Designing a minibinder against a Bacillota histidine phosphatase family protein

A tryptophan on a loop marked the site on this target, a histidine phosphatase family protein from Bacillota. Around it lay other aromatic side chains, leucines and scattered charges. The binder was an 82-residue minibinder that met this surface with two helices.

Target sequence: MKLFVVRHGETEANLAKRYLGHSDSPLTEAGTTQVRHVATRLKTEGITGIYSSDLARSIASASFLSRNIGIPVIKDSRLRELDFGVFDFMTYVEALNAYPQEVRSWYDDWEHSFPPQGESLSALQQRVHSFLSMLVRKNHKVVALYTHGGVCDLLLSEASGRSFVASQSRPGQCFELLLLPTCQGWQLHSY

Starting binder sequence: MRRRRETPEARRAREERARIIRAMIEEVMAEKEEAFQEMKEVKSSGDNDEELIEDLAEIIMSLHKAHMRLFWALRAVEREAS

That tryptophan, the target's Trp110, initially lay against the binder's His64, His67, Met68 and Phe71, all on the second helix. The first helix reached the target's Arg104 and Tyr107. All structures and binding outcomes here were computed, and none was measured. Each variant was made from, and compared with, the best design so far, called the incumbent.

Two mutations were made to the binder: His64 to Phe and Ala73 to Arg, both in the second helix. The predicted outcome was an improvement in binding. Phe64 kept the histidine's contacts with the target's Tyr107 and Trp110 and added Trp106, plausibly suiting this aromatic cluster better than a polar ring. Ala73 had touched the target's Phe164, whereas the arginine hydrogen-bonded to the backbone of Ser157, Ala159 and Arg162. Either mutation could have supplied the gain, and both were carried forward.

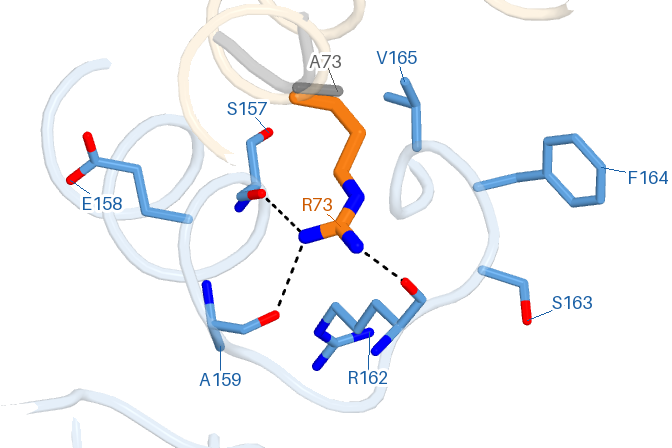
Ala73 to Arg, with the old side chain gray, the new one orange and target residues, including Ser157, Ala159 and Arg162, blue. In every panel, a dashed line is a polar contact in that particular model; some don't hold up in repeat predictions, and the text doesn't count them.

The predicted affinity conferred by Phe71 to Arg with Arg73 to His trailed far behind that of the incumbent. Phe71 had rested against the target's Trp110 and Glu111, but the arginine only grazed Asp108. His73 made no lasting contact, forfeiting the backbone hydrogen bonds, and the binder shifted on the target. The two losses could not be weighed separately.

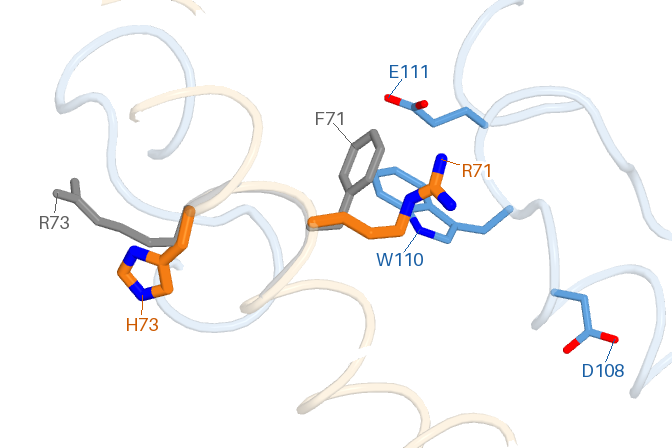
Phe71 to Arg and Arg73 to His near the target's Asp108, Trp110 and Glu111, with the old binder laid onto the new pose.

All told, the Phe36 to Leu variant was predicted to bind far more weakly. From the first helix, Phe36 had lain against the target's Arg104 and Tyr107. With leucine, the binder could not be placed reliably. A flat ring can lie along both an arginine and a tyrosine, and the smaller, branched side chain probably could not replace it.

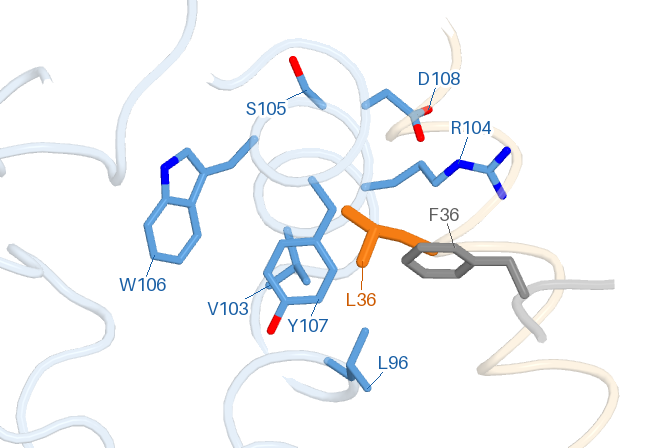
Phe36 to Leu near the target's Arg104 and Tyr107, with the variant laid onto the earlier pose.

The binder's Trp72, in the second helix, was changed to Phe, with essentially no change in predicted binding. Tryptophan had spanned the target's Leu121, Gln125, Leu154 and Ser157, while phenylalanine retained only Leu154. The binder's Met68 newly reached the target's Asp153. The tryptophan's wider reach seemed dispensable here, but without a gain the incumbent stayed.

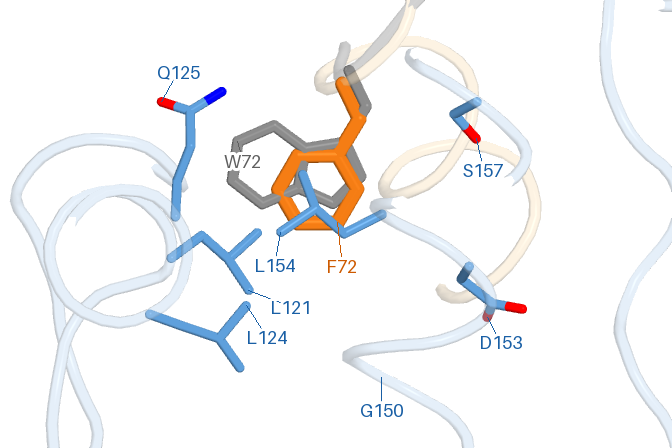
Trp72 to Phe among the target's Leu121, Gln125, Leu154 and Ser157.

The computed affinity conferred by Met61 to Phe, also in the second helix, exceeded that of the incumbent. Both side chains touched the target's Tyr19, Tyr92 and Tyr107, so the partners alone did not explain the gain. A rigid ring may have fitted among these tyrosines better than a flexible methionine. The binder's Ala57 also met the target's Val93. This variant became the incumbent.

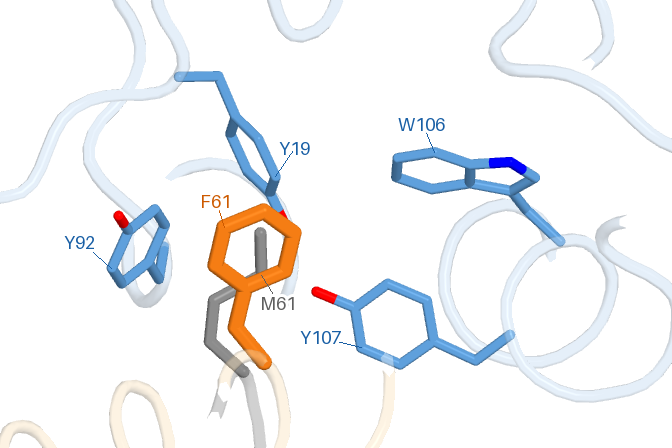
Met61 to Phe among the target's Tyr19, Tyr92 and Tyr107.

The variant combining Phe36 to Leu with Arg75 to Ser was expected to bind much more weakly. Leu36 touched the target's Leu96 instead of Arg104 and Tyr107, and the binder's Phe61 also lost Tyr107. In the second helix, Ser75 hydrogen-bonded to the target's Gln125, which the arginine had only brushed. Given its earlier effect alone, Leu36 was the likelier cause.

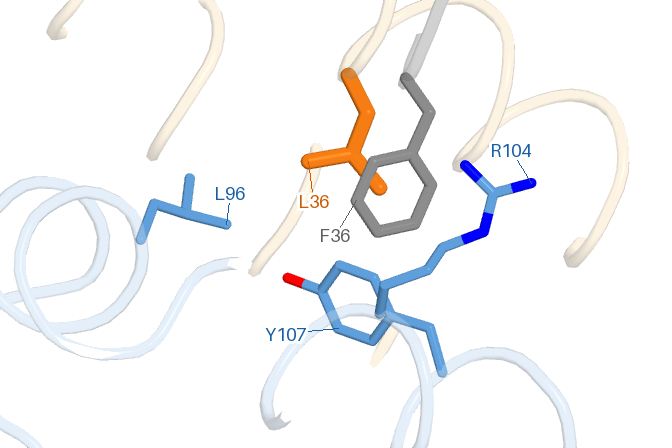
Phe36 to Leu beside the target's Leu96, Arg104 and Tyr107.

Glu33 in the first helix was changed to Gln, and Leu70 in the second to Met. The predicted outcome was a steep decline. Glu33 had formed a salt bridge with the target's Arg104, while Leu70 had no persistent contact, and the variant found no dependable binding position. Losing the negative charge was a plausible cause, although the methionine was not tested separately.

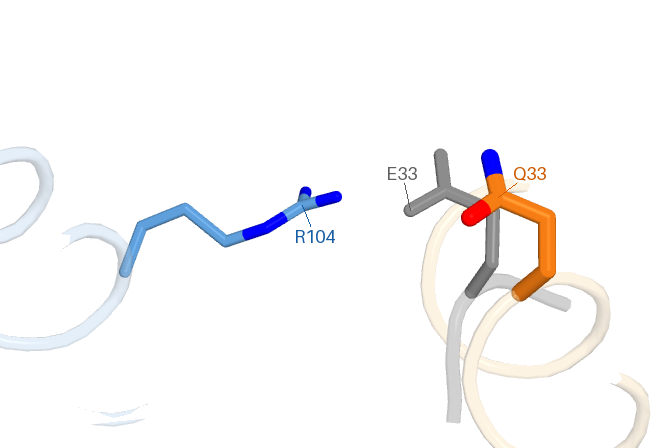
Glu33 to Gln beside the target's Arg104, with the variant laid onto the earlier pose.

The modelled affinity conferred by Glu33 to Asp with Phe61 to Tyr roughly equalled that of the incumbent. Aspartate preserved the salt bridge to the target's Arg104, though it came near the like charge of Asp108. Tyr61 met the same tyrosines as the phenylalanine. Keeping the acid and the ring apparently sufficed, and neither mutation was adopted.

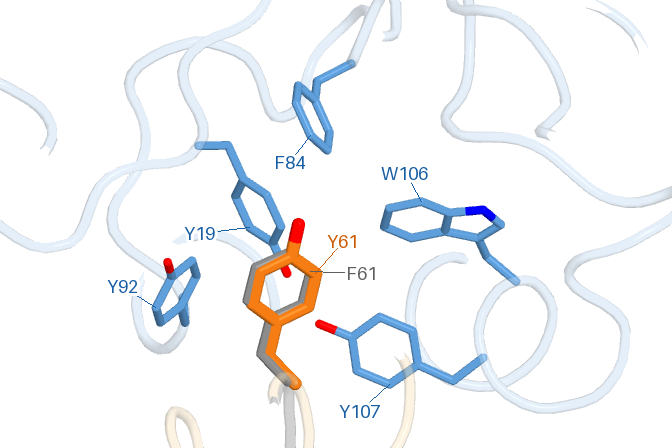
Phe61 to Tyr among the target's Tyr19, Tyr92 and Tyr107.

Overall, the variant with Glu33 to Ser and Phe71 to Tyr was predicted to bind far more weakly. No trustworthy placement emerged, so new contacts could not be read. Serine removed the charge that had paired with the target's Arg104, whereas tyrosine only added a hydroxyl to the ring that had faced Trp110 and Glu111. Suspicion again fell on the missing acid.

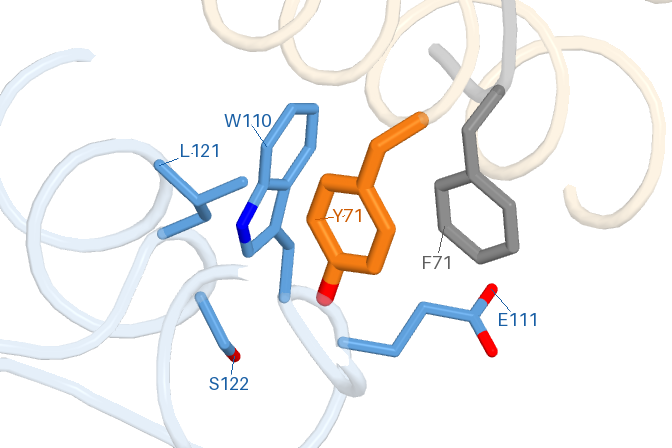
Phe71 to Tyr near the target's Trp110 and Glu111.

Met29 in the first helix was changed to Lys, and Ile60 in the second to Leu. Predicted binding improved. Neither residue at position 29 held a contact with the target, and Leu60 lay against the target's Tyr107 just as isoleucine had. The contacts did not explain the result, although leucine generally suits a helix better than isoleucine. Both mutations passed into the new incumbent.

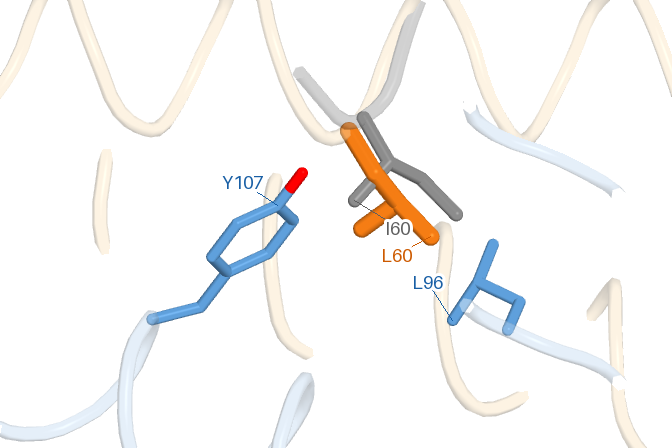
Ile60 to Leu beside the target's Leu96 and Tyr107.

The expected affinity conferred by Phe36 to Leu with Trp72 to Phe fell far short of the incumbent's. Leu36 kept the target's Arg104 but lost Tyr107. Phe72 kept Leu121 and Leu154 and gained Leu124, while giving up Asp153 and Ser157. The binder's Phe61 lost the target's Phe84 and Tyr107, and Phe64 lost Trp110. Since Phe72 alone had been tolerated earlier, the leucine probably unsettled this aromatic cluster.

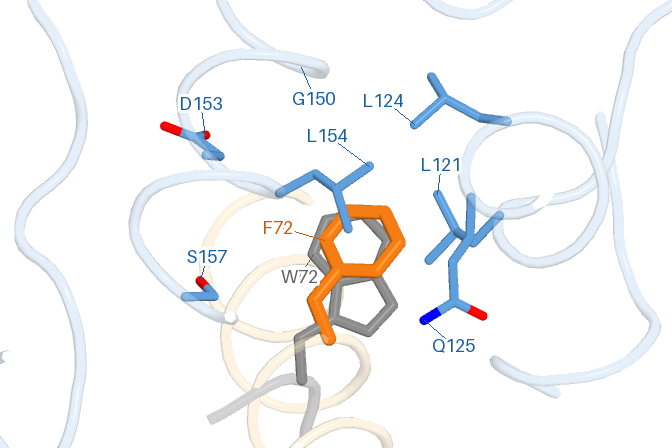
Trp72 to Phe among the target's Leu121, Leu124, Leu154 and Ser157.

On balance, the variant with only Phe71 to Tyr was predicted to bind no differently. The ring stayed against the target's Trp110 and Glu111 and added a hydrogen bond to Glu111, perhaps merely replacing one to water. The incumbent stood. This tolerance suggested that Ser33 had caused the earlier decline, though the background had since changed.

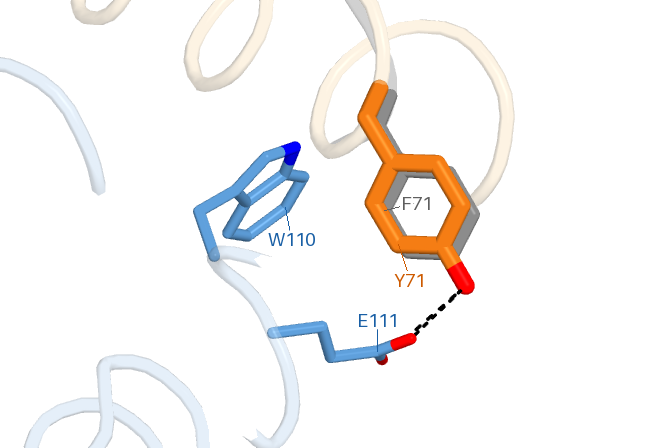
Phe71 to Tyr against the target's Trp110 and Glu111.

Two neighbors in the first helix were changed, Phe36 to Leu and Gln37 to Asp, and predicted binding declined sharply. Gln37 had made no regular contact, whereas Asp37 formed a salt bridge with the target's Arg104. Leu36 touched Arg104 but not Tyr107, and the binder's Phe61 again lost the target's Phe84 and Tyr107. The added salt bridge apparently could not make up for the ring.

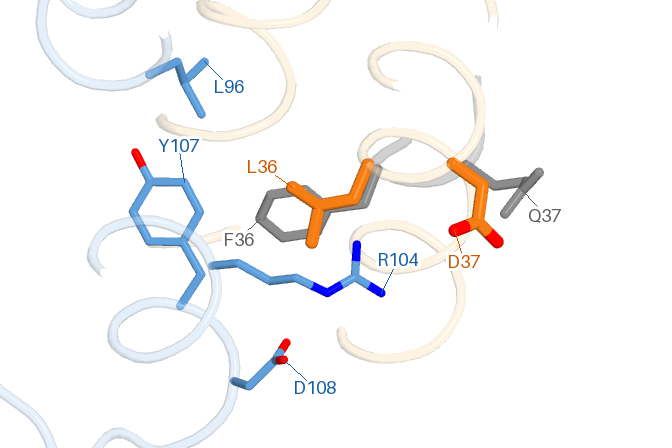
Phe36 to Leu and Gln37 to Asp near the target's Arg104, Tyr107 and Asp108.

The computed affinity conferred by His67 to Phe, in the second helix, about matched that of the incumbent. Histidine had touched the target's Trp110, and phenylalanine added Glu111 and Leu121. However, the binder's Phe61 and Phe64 lost the target's Tyr107, and Lys43 lost its hydrogen bond to Asn97. Gains and losses may have cancelled, and His67 was retained.

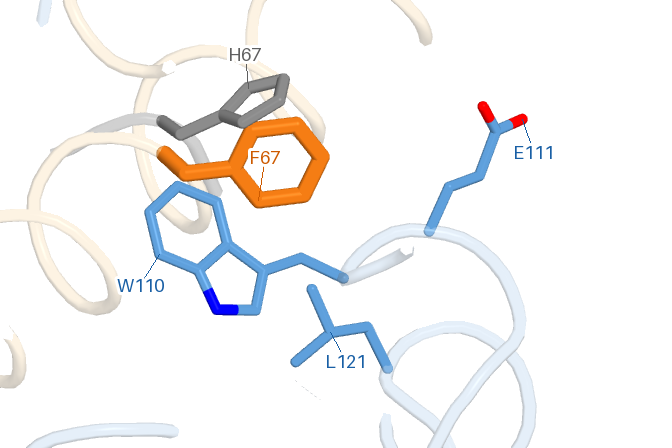
His67 to Phe near the target's Trp110, Glu111 and Leu121.

In sum, the variant with Gln37 to Asp alone was expected to bind about as well as the incumbent, and was not adopted. Neither side chain engaged the target consistently, so the salt bridge seen alongside Leu36 did not recur. This pointed to Leu36 as the harmful member of that pair.

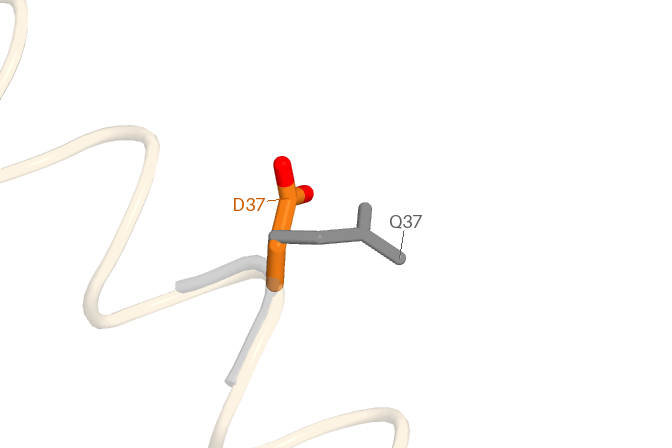
Gln37 to Asp, with no target residue close enough to be drawn.

The binder's Arg73 was changed to Tyr, and the predicted outcome was a decline. In the incumbent, arginine touched the target's Phe164 and hydrogen-bonded to the backbone of Ala159. Tyrosine kept only the Phe164 contact, and the binder's Ile21 lost its own contact with that residue. A long, flexible hydrogen-bond donor seemed to suit this loop better than a ring, so Arg73 stayed.

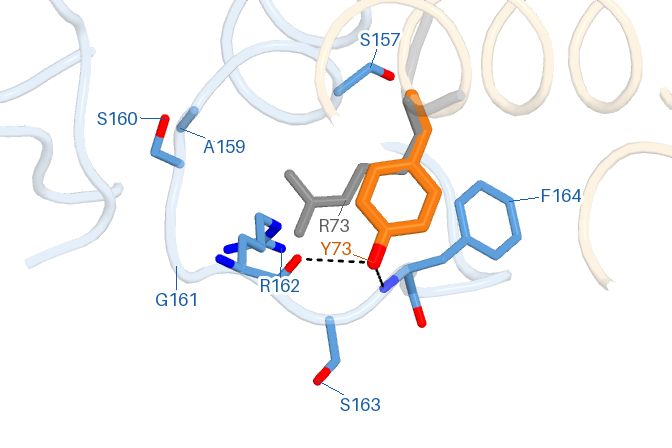
Arg73 to Tyr beside the target's Ala159, Arg162 and Phe164.

The best design overall carried Met29 to Lys, Ile60 to Leu, Met61 to Phe, His64 to Phe and Ala73 to Arg. It was predicted to bind far better than the starting design, and its interface was modelled with confidence.

Final binder sequence: MRRRRETPEARRAREERARIIRAMIEEVKAEKEEAFQEMKEVKSSGDNDEELIEDLAEILFSLFKAHMRLFWRLRAVEREAS

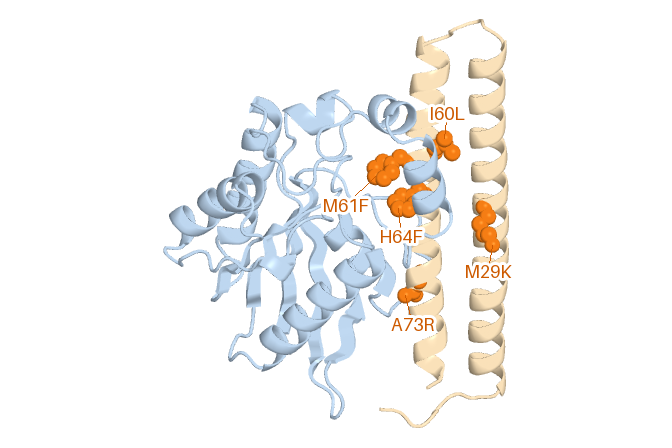
The final complex, with the target pale blue, the binder pale orange and side chains that differ from the start as orange spheres.

The predictions favored a binder that met the target's aromatic residues with rings of its own: Phe36 against Arg104 and Tyr107, Phe61 among Tyr19, Phe84, Tyr92 and Tyr107, and Phe64 against Trp106, Tyr107 and Trp110, although Phe64 was never tested alone. Binder position 71 accepted Phe or Tyr beside the target's Trp110, and position 72 accepted Trp or Phe beside Leu154. Around these, the predictions favored an acid at binder position 33 for the target's Arg104 and an arginine at 73 for the loop backbone at Ala159. Salt bridges from the binder's Glu58 and Arg79 to the target's Lys17 and Glu158 were present but untested.

The clearest thing to avoid was leucine at binder position 36, which lowered predicted binding greatly wherever it appeared. Tyrosine at 73 was also disfavored, as were, on the evidence of paired mutations only, an uncharged residue at 33 and the combination of Arg71 with His73. Extra contacts from Phe67 or Tyr71 brought no predicted benefit.